A phenylalanine sat in a loop of our target, RstB, and a minibinder of 69 residues gathered a cluster of side chains around its ring. Everything I say here about binding, from the contacts to the outcomes, came from computed structures and was never measured.

The target sequence was: MKLEGLIFDKSDIIGEVKKRFGTEQTFTVGKVTLITTNPTQTITFHVSEELWSDGKGGDALLSLVGQRTTFDLEFKQSKYGDTEGRHREITGFHLFKLPSVSPMKS

The binder started as: SSSMSEDEAIRYLLRRFRKIFRDVKEGKIPESVVEAAFRRKPEYRQYYPVMRRLIRRLRGEAEEEEEEG

Computed backbone of the complex, before any changes:
């Protein structure tokens, strides 16, 4: 699904460090706040470890701050464990692929 | 005065968010997107009234330019 919107500020791109179950290994995923253009809504989408790519994906998204951009998202129900070990279902957007990183001319 | 004037705040906003305000003036980004963005950020909360007035000015200018053209 393609969704047009704006990442308003660098603080709307957050890296989240997680631990792999049963290990001391860590990995990073992303969480991005997007303001869509039609209709105007604030949504959050998640960025997988693979797309975040140790910060390279985050840098690509940073280059889009302030630019109207079309994002390729998957809208799906996702299950998350909370810190108490409970499973929760959350409907949400996940980044399907990184958008083009070409900066817009002034 | 020791505080920023409205004119200084407008110049700051146009410098800081040039592309966004250009897109709003041209109708490429809805006003509501900018309003939502400024509402969510504490550091830009103080600019919310000035931002709203700036948008009304820019949209008014765009309408006048269309009537002249």
């Amino acid at each position: 699904m393609k969704l047009e919107g704006l990442i308003f500020d660098k603080s709307d791109i957050i890296g989240e460090v997680k631990k792999r179950f049963g290990t001391e290994q860590t990995f990073t995923v992303g969480k991005v706040t997007l303001i869509t253009t039609n209709p105007t809504q604030t949504i959050t989408f998640h960025v997988s470890e693979e797309l975040w790519s140790d910060g390279k994906g985050g840098d690509a998204l940073l280059s889009l701050v302030g630019q109207r951009t079309t994002f390729d998202l998957e809208f799906k129900q996702s299950k998350y464990g909370d810190t108490e070990g409970r499973h929760r279902e959350i409907t949400g957007f996940h980044l399907f692929k990184l958008p083009s990183v070409s900066p817009m001319k002034s | 005065s020791s505080s920023m004037s409205e004119d200084e705040a407008i110049r700051y906003l146009l410098r800081r968010f040039r592309k966004i305000f250009r897109d709003v003036k041209e109708g490429k980004i809805p006003e509501s997107v900018v309003e939502a963005a400024f509402r969510r950020k504490p550091e830009y909360r103080q600019y919310y009234p000035v931002m709203r007035r700036l948008i009304r000015r820019l949209r008014g200018e765009a309408e006048e330019e269309e009537e002249e053209g």

That ring was the target's Phe8. Nearby, RstB offered the hydrophobic Leu6 and Ile35, the acidic Asp9 and Asp12, and a loop running from Val65 to Arg68. A script chose the changes, and each candidate was compared with the baseline, meaning the best design up to that point.

## Candidate 1: Phe38Leu

We began at the binder's Phe38, which rested against the target's Phe8. With Phe38Leu, predicted affinity fell. The binder could no longer be placed reliably, so I could only infer that the smaller leucine was a poor substitute for one ring meeting another.

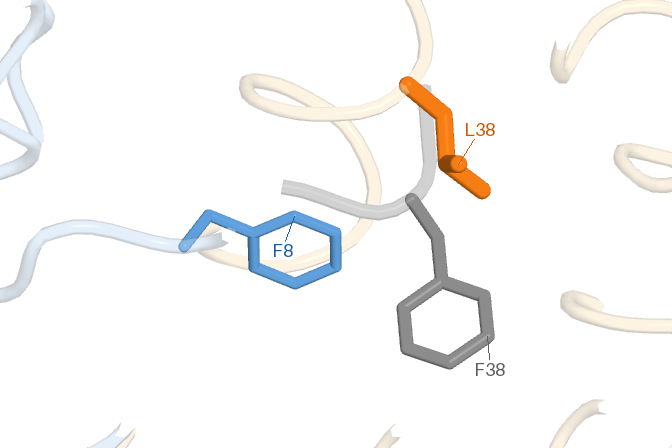
Phe38Leu is shown beside the target's Phe8, with the old side chain in gray, the new one in orange and the target in blue. Each close-up shows one of several predicted models, with close polar atoms joined by dashes; a bond that most other predictions lack is treated as absent in the text.

## Candidate 2: Phe38Tyr and Lys41Arg

Phe38Tyr added a hydroxyl to that same binder ring, while Lys41Arg replaced a lysine that touched the target's Phe8, hydrogen-bonded to Ser11 and formed a salt bridge with Asp12. The pair was predicted to be harmful. Both changes were conservative, yet no dependable pose emerged, and I could not assign the loss to either.

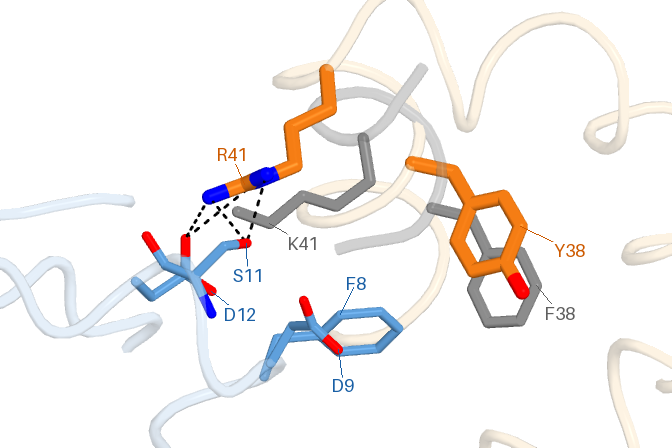
Phe38Tyr and Lys41Arg appear with the target's Phe8, Asp9, Ser11 and Asp12.

## Candidate 3: Val33Leu and Ala37Met

In the binder's third helix, Val33 lay against the target's Leu6, Ile35, Thr37 and Thr40, and Ala37 against Phe8. Enlarging both, through Val33Leu and Ala37Met, was expected to reduce affinity sharply. The pose became uncertain, perhaps because at least one of these positions had no room to spare.

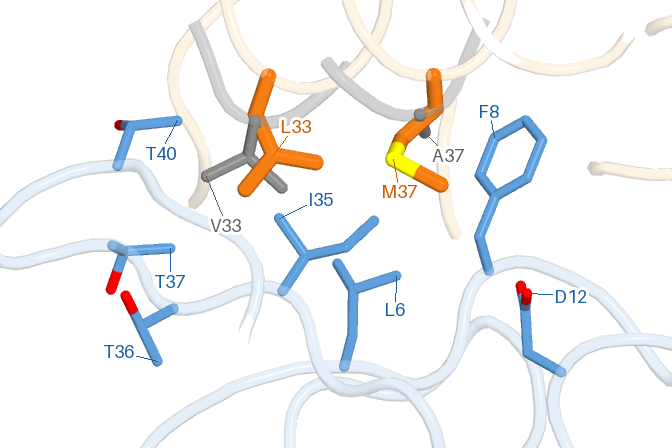
Val33Leu and Ala37Met are drawn among target residues including Leu6, Phe8, Ile35 and Thr37.

## Candidate 4: Ala36Ile

Ala36Ile enlarged another alanine on that helix, one that touched the target's Ile35. Predicted affinity hardly moved, and the starting design remained the baseline. The isoleucine met the target's Thr40 instead, while the binder's Val33 lost Thr40 and its Lys41 lost Phe8. It looked like a rearrangement of packing with no net benefit.

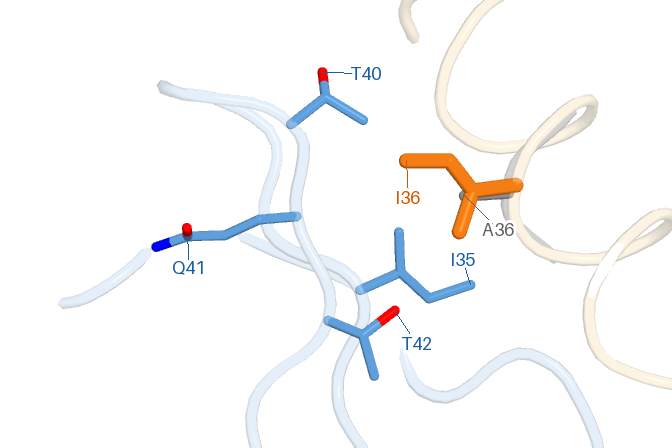
Ala36Ile is seen near the target's Ile35, Thr40, Gln41 and Thr42.

## Candidate 5: Asp23Asn and Ser32Glu

The binder's Asp23, in the second helix, had no consistent partner, while its Ser32 touched and hydrogen-bonded to the target's Thr40. With Asp23Asn and Ser32Glu, predicted affinity rose greatly, and both changes entered the baseline.

Asn23 now hydrogen-bonded to the backbone of the target's Gly66, whereas Glu32 only grazed Thr40. The binder's Lys19 gained contacts with the target's Val65 backbone and Gly66, and its Ile29 reached Leu6, although Val33 let go of Thr40 and Lys41 of Phe8. An amide can donate a hydrogen bond to a backbone carbonyl, which a charged aspartate cannot. That made asparagine a plausible contributor, but the two changes came together.

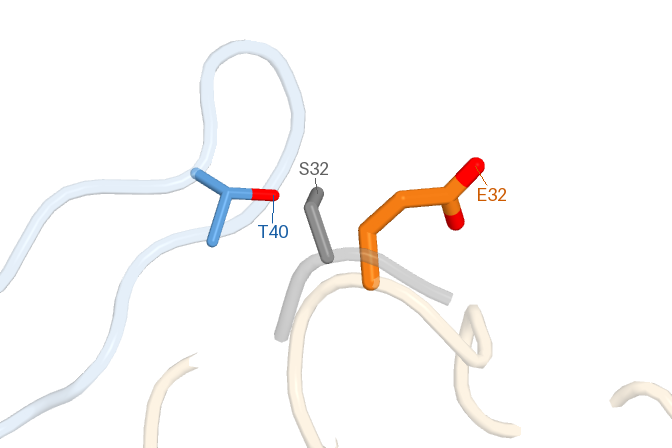
Ser32Glu is pictured with the target's Thr40.

## Candidate 6: Arg40Ser and Lys41Tyr

In this baseline, the binder's Arg40 and Lys41 both formed salt bridges with the target's Asp12; the arginine also touched Thr33, and the lysine bonded to Ser11. Arg40Ser with Lys41Tyr was expected to reduce affinity. The serine scarcely reached the target's Thr42, while the tyrosine lay against Phe8 and Asp12 and hydrogen-bonded to the latter. Those neutral contacts probably did not repay the lost charge pairing.

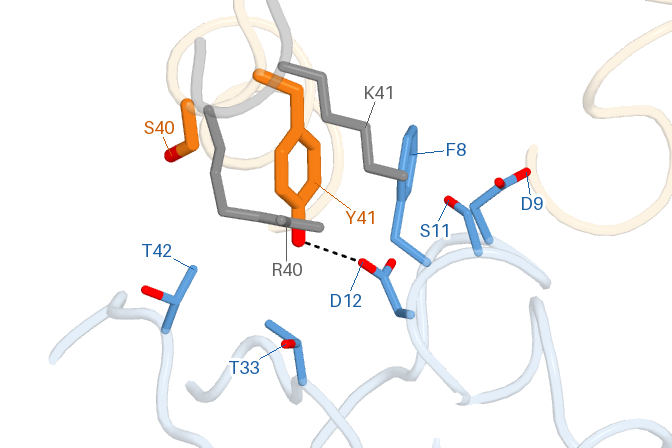
Arg40Ser and Lys41Tyr are displayed with target residues including Phe8, Ser11, Asp12, Thr33 and Thr42.

## Candidate 7: Lys19Asn

Lys19Asn shortened a binder side chain that lay along the target's Gly66 and hydrogen-bonded to the Val65 backbone. Predicted affinity fell steeply. The asparagine found no lasting contact, which suggested that being polar was not enough and that lysine's length was needed to reach this loop.

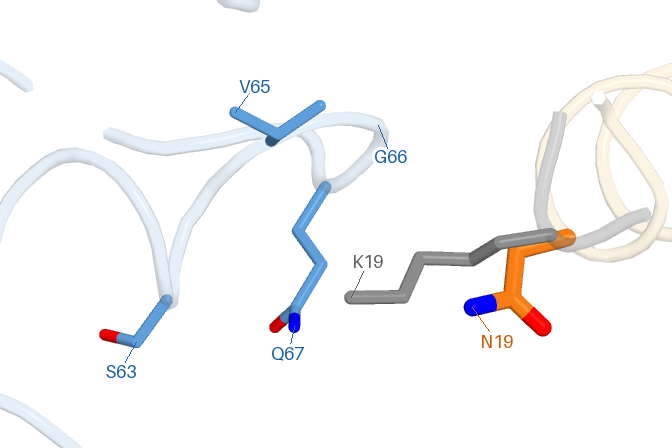
Lys19Asn appears alongside the target's Ser63, Val65, Gly66 and Gln67.

## Candidate 8: Ile29Ser

From a binder loop, Ile29 leaned on the target's Leu6. The change Ile29Ser was predicted to be very harmful. There was no trustworthy pose to inspect, but a small polar residue may have removed hydrophobic support from the interface or from the binder's own fold.

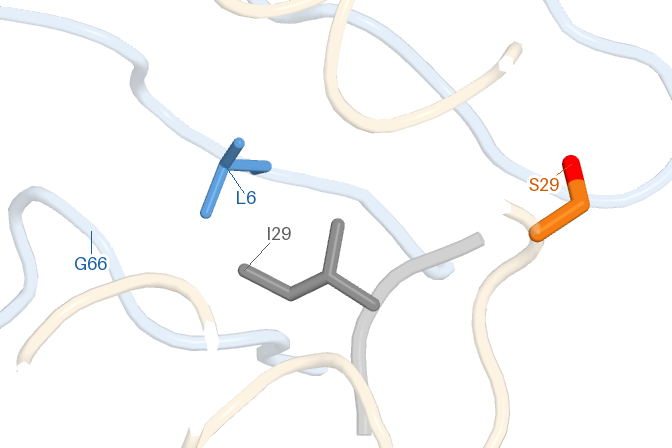
Ile29Ser, laid onto the earlier design's pose, is shown with the target's Leu6 and Gly66.

## Candidate 9: Phe17Ala

Phe17Ala removed another of the binder rings that met the target's Phe8. A large drop in predicted affinity followed. Alanine kept no stable contact, and although the binder's Lys41 regained Phe8, its Glu43 came close to the target's Asp9, negative beside negative. Lost aromatic packing seemed the simplest explanation, possibly compounded by that repulsion.

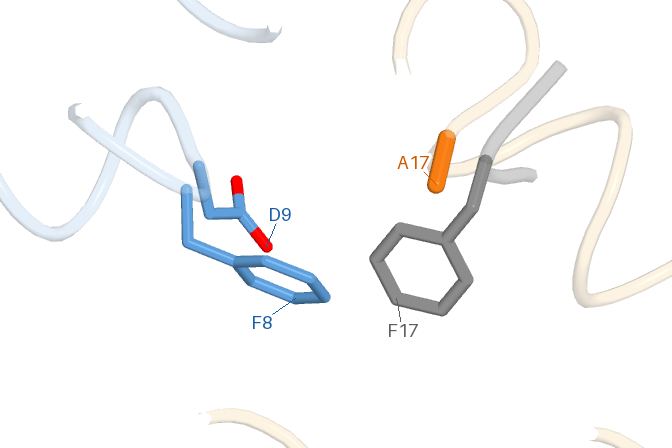
Phe17Ala is drawn next to the target's Phe8 and Asp9.

## Candidate 10: Lys28His

The binder's Lys28, in a loop, only brushed the target's Arg68. Lys28His was predicted to be harmless, but brought no clear gain and was not kept. The histidine made a backbone hydrogen bond to Arg68, a kind of contact that presumably depended little on the side chain.

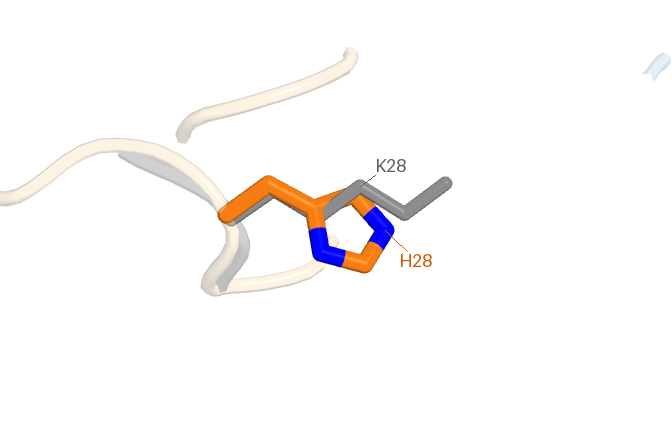
Lys28His is shown alone, with no target residue near enough to draw.

## Candidate 11: Ile20Leu

In the binder's second helix, Ile20 sat against the target's Leu6, Phe8 and Gly66. Ile20Leu moved the side chain's branch outward by one carbon. This was expected to enhance affinity greatly, and it gave us a new baseline.

Leucine touched the very same target residues. Elsewhere, the binder's Lys41 picked up the target's Phe8, while its Ile29 and Pro30 lost Leu6 and Thr37, respectively. The contacts did not explain so large a gain; my guess was that leucine's shape fitted the space better, perhaps helped by its greater preference for helices.

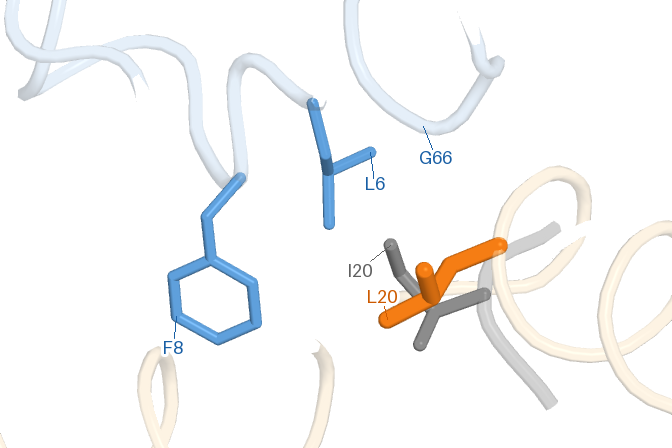
Ile20Leu is seen with the target's Leu6, Phe8 and Gly66.

## Candidate 12: Leu20Tyr

Leu20Tyr put an aromatic ring where that leucine met the target's Leu6, Phe8 and Gly66. Predicted affinity fell a long way. Tyrosine kept those neighbors and even hydrogen-bonded to the target backbone at Ile7, Phe8 and Gly66. However, the binder's Lys19 lost its bonds to the target's Ser63 and Gln67, and its Asn23 lost the bond to Gly66. The bulkier residue apparently made its own contacts at their expense.

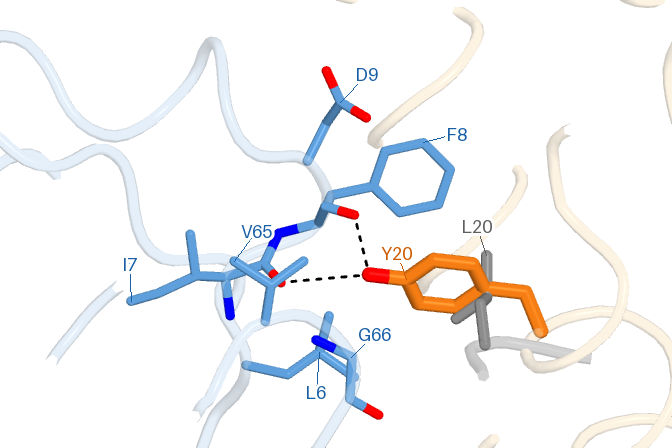
Leu20Tyr appears among target residues including Leu6, Ile7, Phe8 and Gly66.

## Candidate 13: Ala37Gly

Ala37Gly took away a binder methyl group that touched the target's Phe8. Affinity was expected to stay about level, and the baseline kept alanine. Glycine made only glancing contact with the target's Phe8 and Ile35. The binder's Ile29 recovered Leu6, while its Arg16 approached the target's similarly charged Lys10. Either the methyl contributed little, or these shifts balanced out.

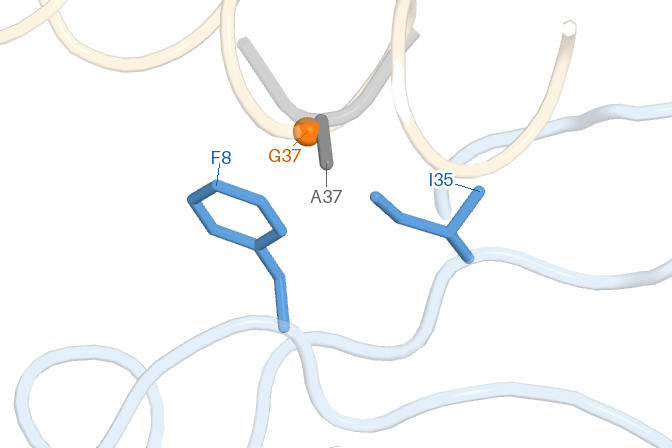
Ala37Gly is pictured beside the target's Phe8 and Ile35.

## Candidate 14: Lys28Arg and Ala37Gly

Ala37Gly, beside the target's Phe8, came up again with Lys28Arg, at a binder position that now made a backbone hydrogen bond to the target's Arg68. Together they were predicted to be harmless, and the baseline stood. Arginine preserved the backbone bond, and the other contacts shifted as they had with glycine alone. Position 28 again seemed indifferent to its side chain.

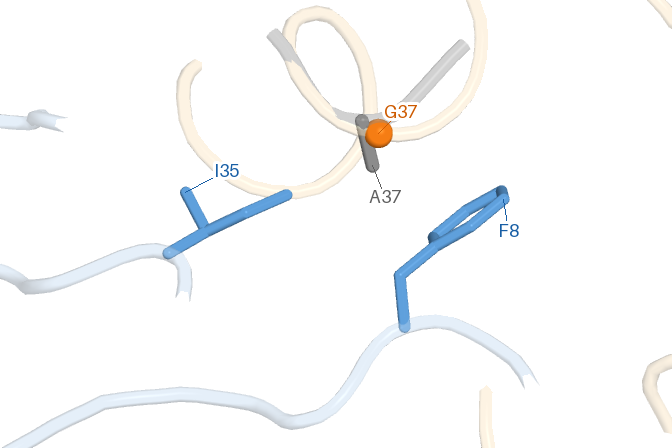
This candidate's Ala37Gly is shown with the target's Phe8 and Ile35.

## Candidate 15: Phe17Ile and Ala37Lys

Phe17Ile and Ala37Lys each replaced a binder residue in contact with the target's Phe8. The combination was expected to reduce affinity severely, and the binder had no well-defined placement. Losing a ring could have been responsible, as could forcing a long, charged side chain into a tight hydrophobic spot.

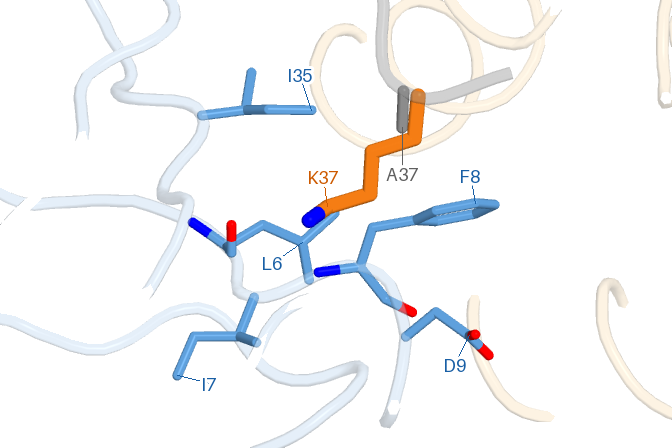
Ala37Lys, overlaid on the earlier design's pose, is drawn with target residues including Leu6, Phe8 and Ile35.

## Candidate 16: Leu20His and Phe38Trp

Leu20His altered the binder residue against the target's Leu6, Phe8 and Gly66, and Phe38Trp enlarged a ring that met Phe8. This pair was predicted to be highly harmful. With the pose unresolved, I could only suspect histidine's polarity, tryptophan's bulk, or both.

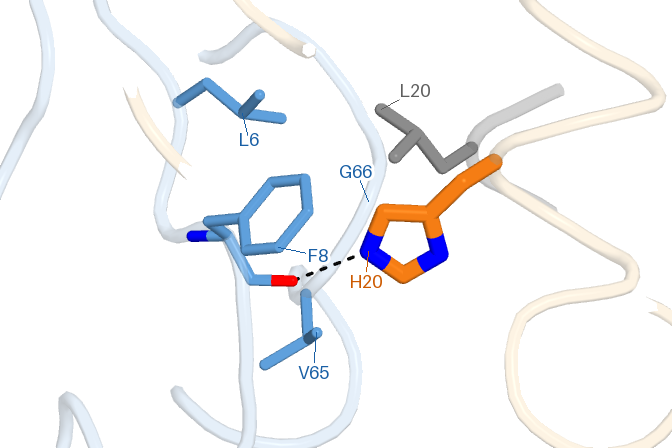
Leu20His is displayed with the target's Leu6, Phe8, Val65 and Gly66.

## Candidate 17: Lys19Tyr and Val33Asn

By now the binder's Lys19 lay over the target's Gly66 and bonded to Gln67 and the Ser63 backbone, while its Val33 touched Leu6, Ile35 and Thr37. With Lys19Tyr and Val33Asn, predicted affinity fell. On the target, tyrosine held on to Gly66 and Gln67 but lost Ser63; asparagine kept Ile35 and bonded to the Thr36 backbone, but gave up Leu6 and Thr37. Either loss may have mattered, despite new packing by the binder's Ile29 and Pro30.

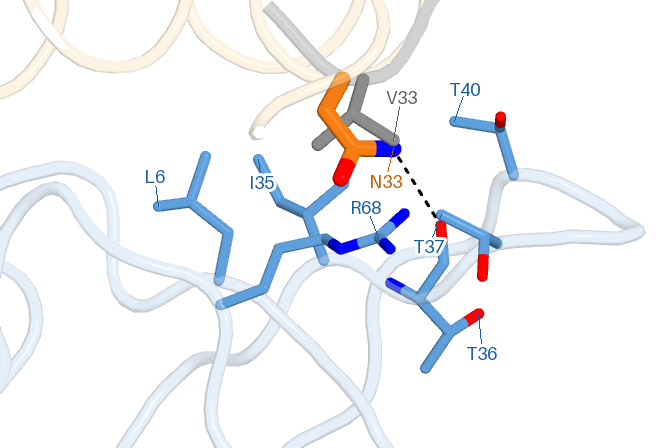
Val33Asn is seen among target residues including Leu6, Ile35, Thr36 and Thr37.

## Candidate 18: Asn23Asp and Lys28Tyr

Asn23Asp restored the original acid where the binder hydrogen-bonded to the target's Gly66 backbone, and Lys28Tyr altered the residue with the backbone bond to the target's Arg68. Predicted affinity dropped sharply. Tyrosine retained that bond, but aspartate lost Gly66 and merely skimmed the target's Gln67 and Arg68. The binder's Lys19 also lost Ser63, its Leu20 lost Gly66, and its Glu43 neared the target's Asp9. Since position 28 had tolerated other changes, I suspected the aspartate, though it was not tested alone.

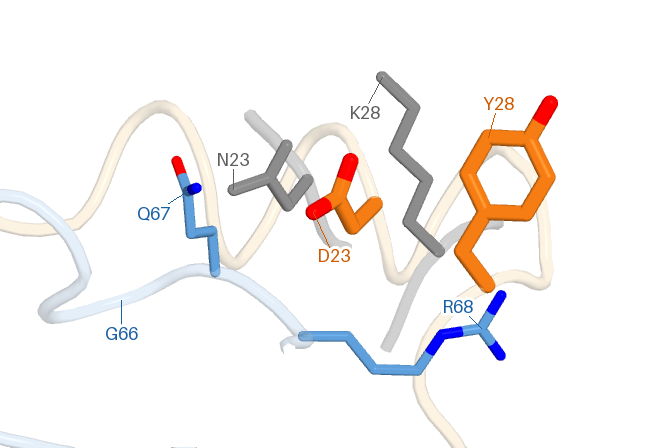
Asn23Asp and Lys28Tyr appear with the target's Gly66, Gln67 and Arg68.

## What RstB asked of a binder

The best design overall was candidate 11, which carried Ile20Leu, Asp23Asn and Ser32Glu. Its interface was confidently modelled, and its predicted affinity was far above that of the start.

Its sequence was: SSSMSEDEAIRYLLRRFRKLFRNVKEGKIPEEVVEAAFRRKPEYRQYYPVMRRLIRRLRGEAEEEEEEG

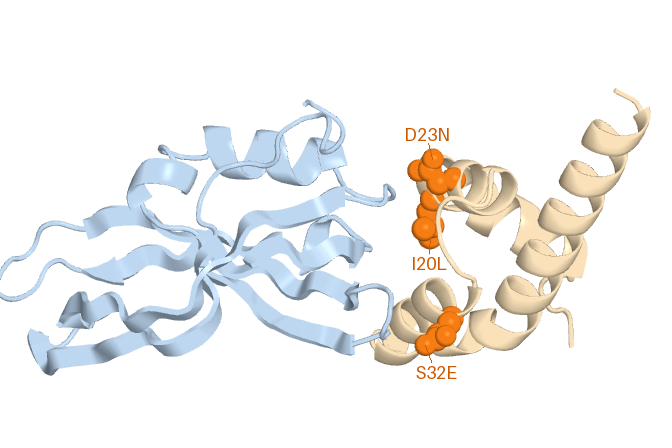
The whole final complex is shown with the target in pale blue, the binder in pale orange and the side chains that differ from the start as orange spheres.

So what did the predictions favor? They favored a snug hydrophobic enclosure for the target's Phe8, with phenylalanines at binder positions 17 and 38, leucine at 20 and a small residue at 37. The binder's Tyr44 joined that cluster but was never varied. Beside it, they favored keeping isoleucine at 29 and valine at 33, the latter facing the target's Leu6 and Ile35.

Around this core, the preferred binder reached the target's Gly66 loop with a long lysine at 19 and, probably, a neutral amide at 23. It also faced the target's Asp9 and Asp12 with positive charge, from the untested Arg16 and from Lys41, with Arg40 alongside. Positions 28 and 36 tolerated the single changes tried, and the contribution of Glu32 was never isolated.

The predictions argued against shrinking the aromatic rings, shortening Lys19 or making Ile29 polar. Paired changes also cautioned against bulk at 37 and against removing both charges at 40 and 41. And at position 20 they favored a leucine that left its neighbors' contacts intact over a larger tyrosine with hydrogen bonds of its own.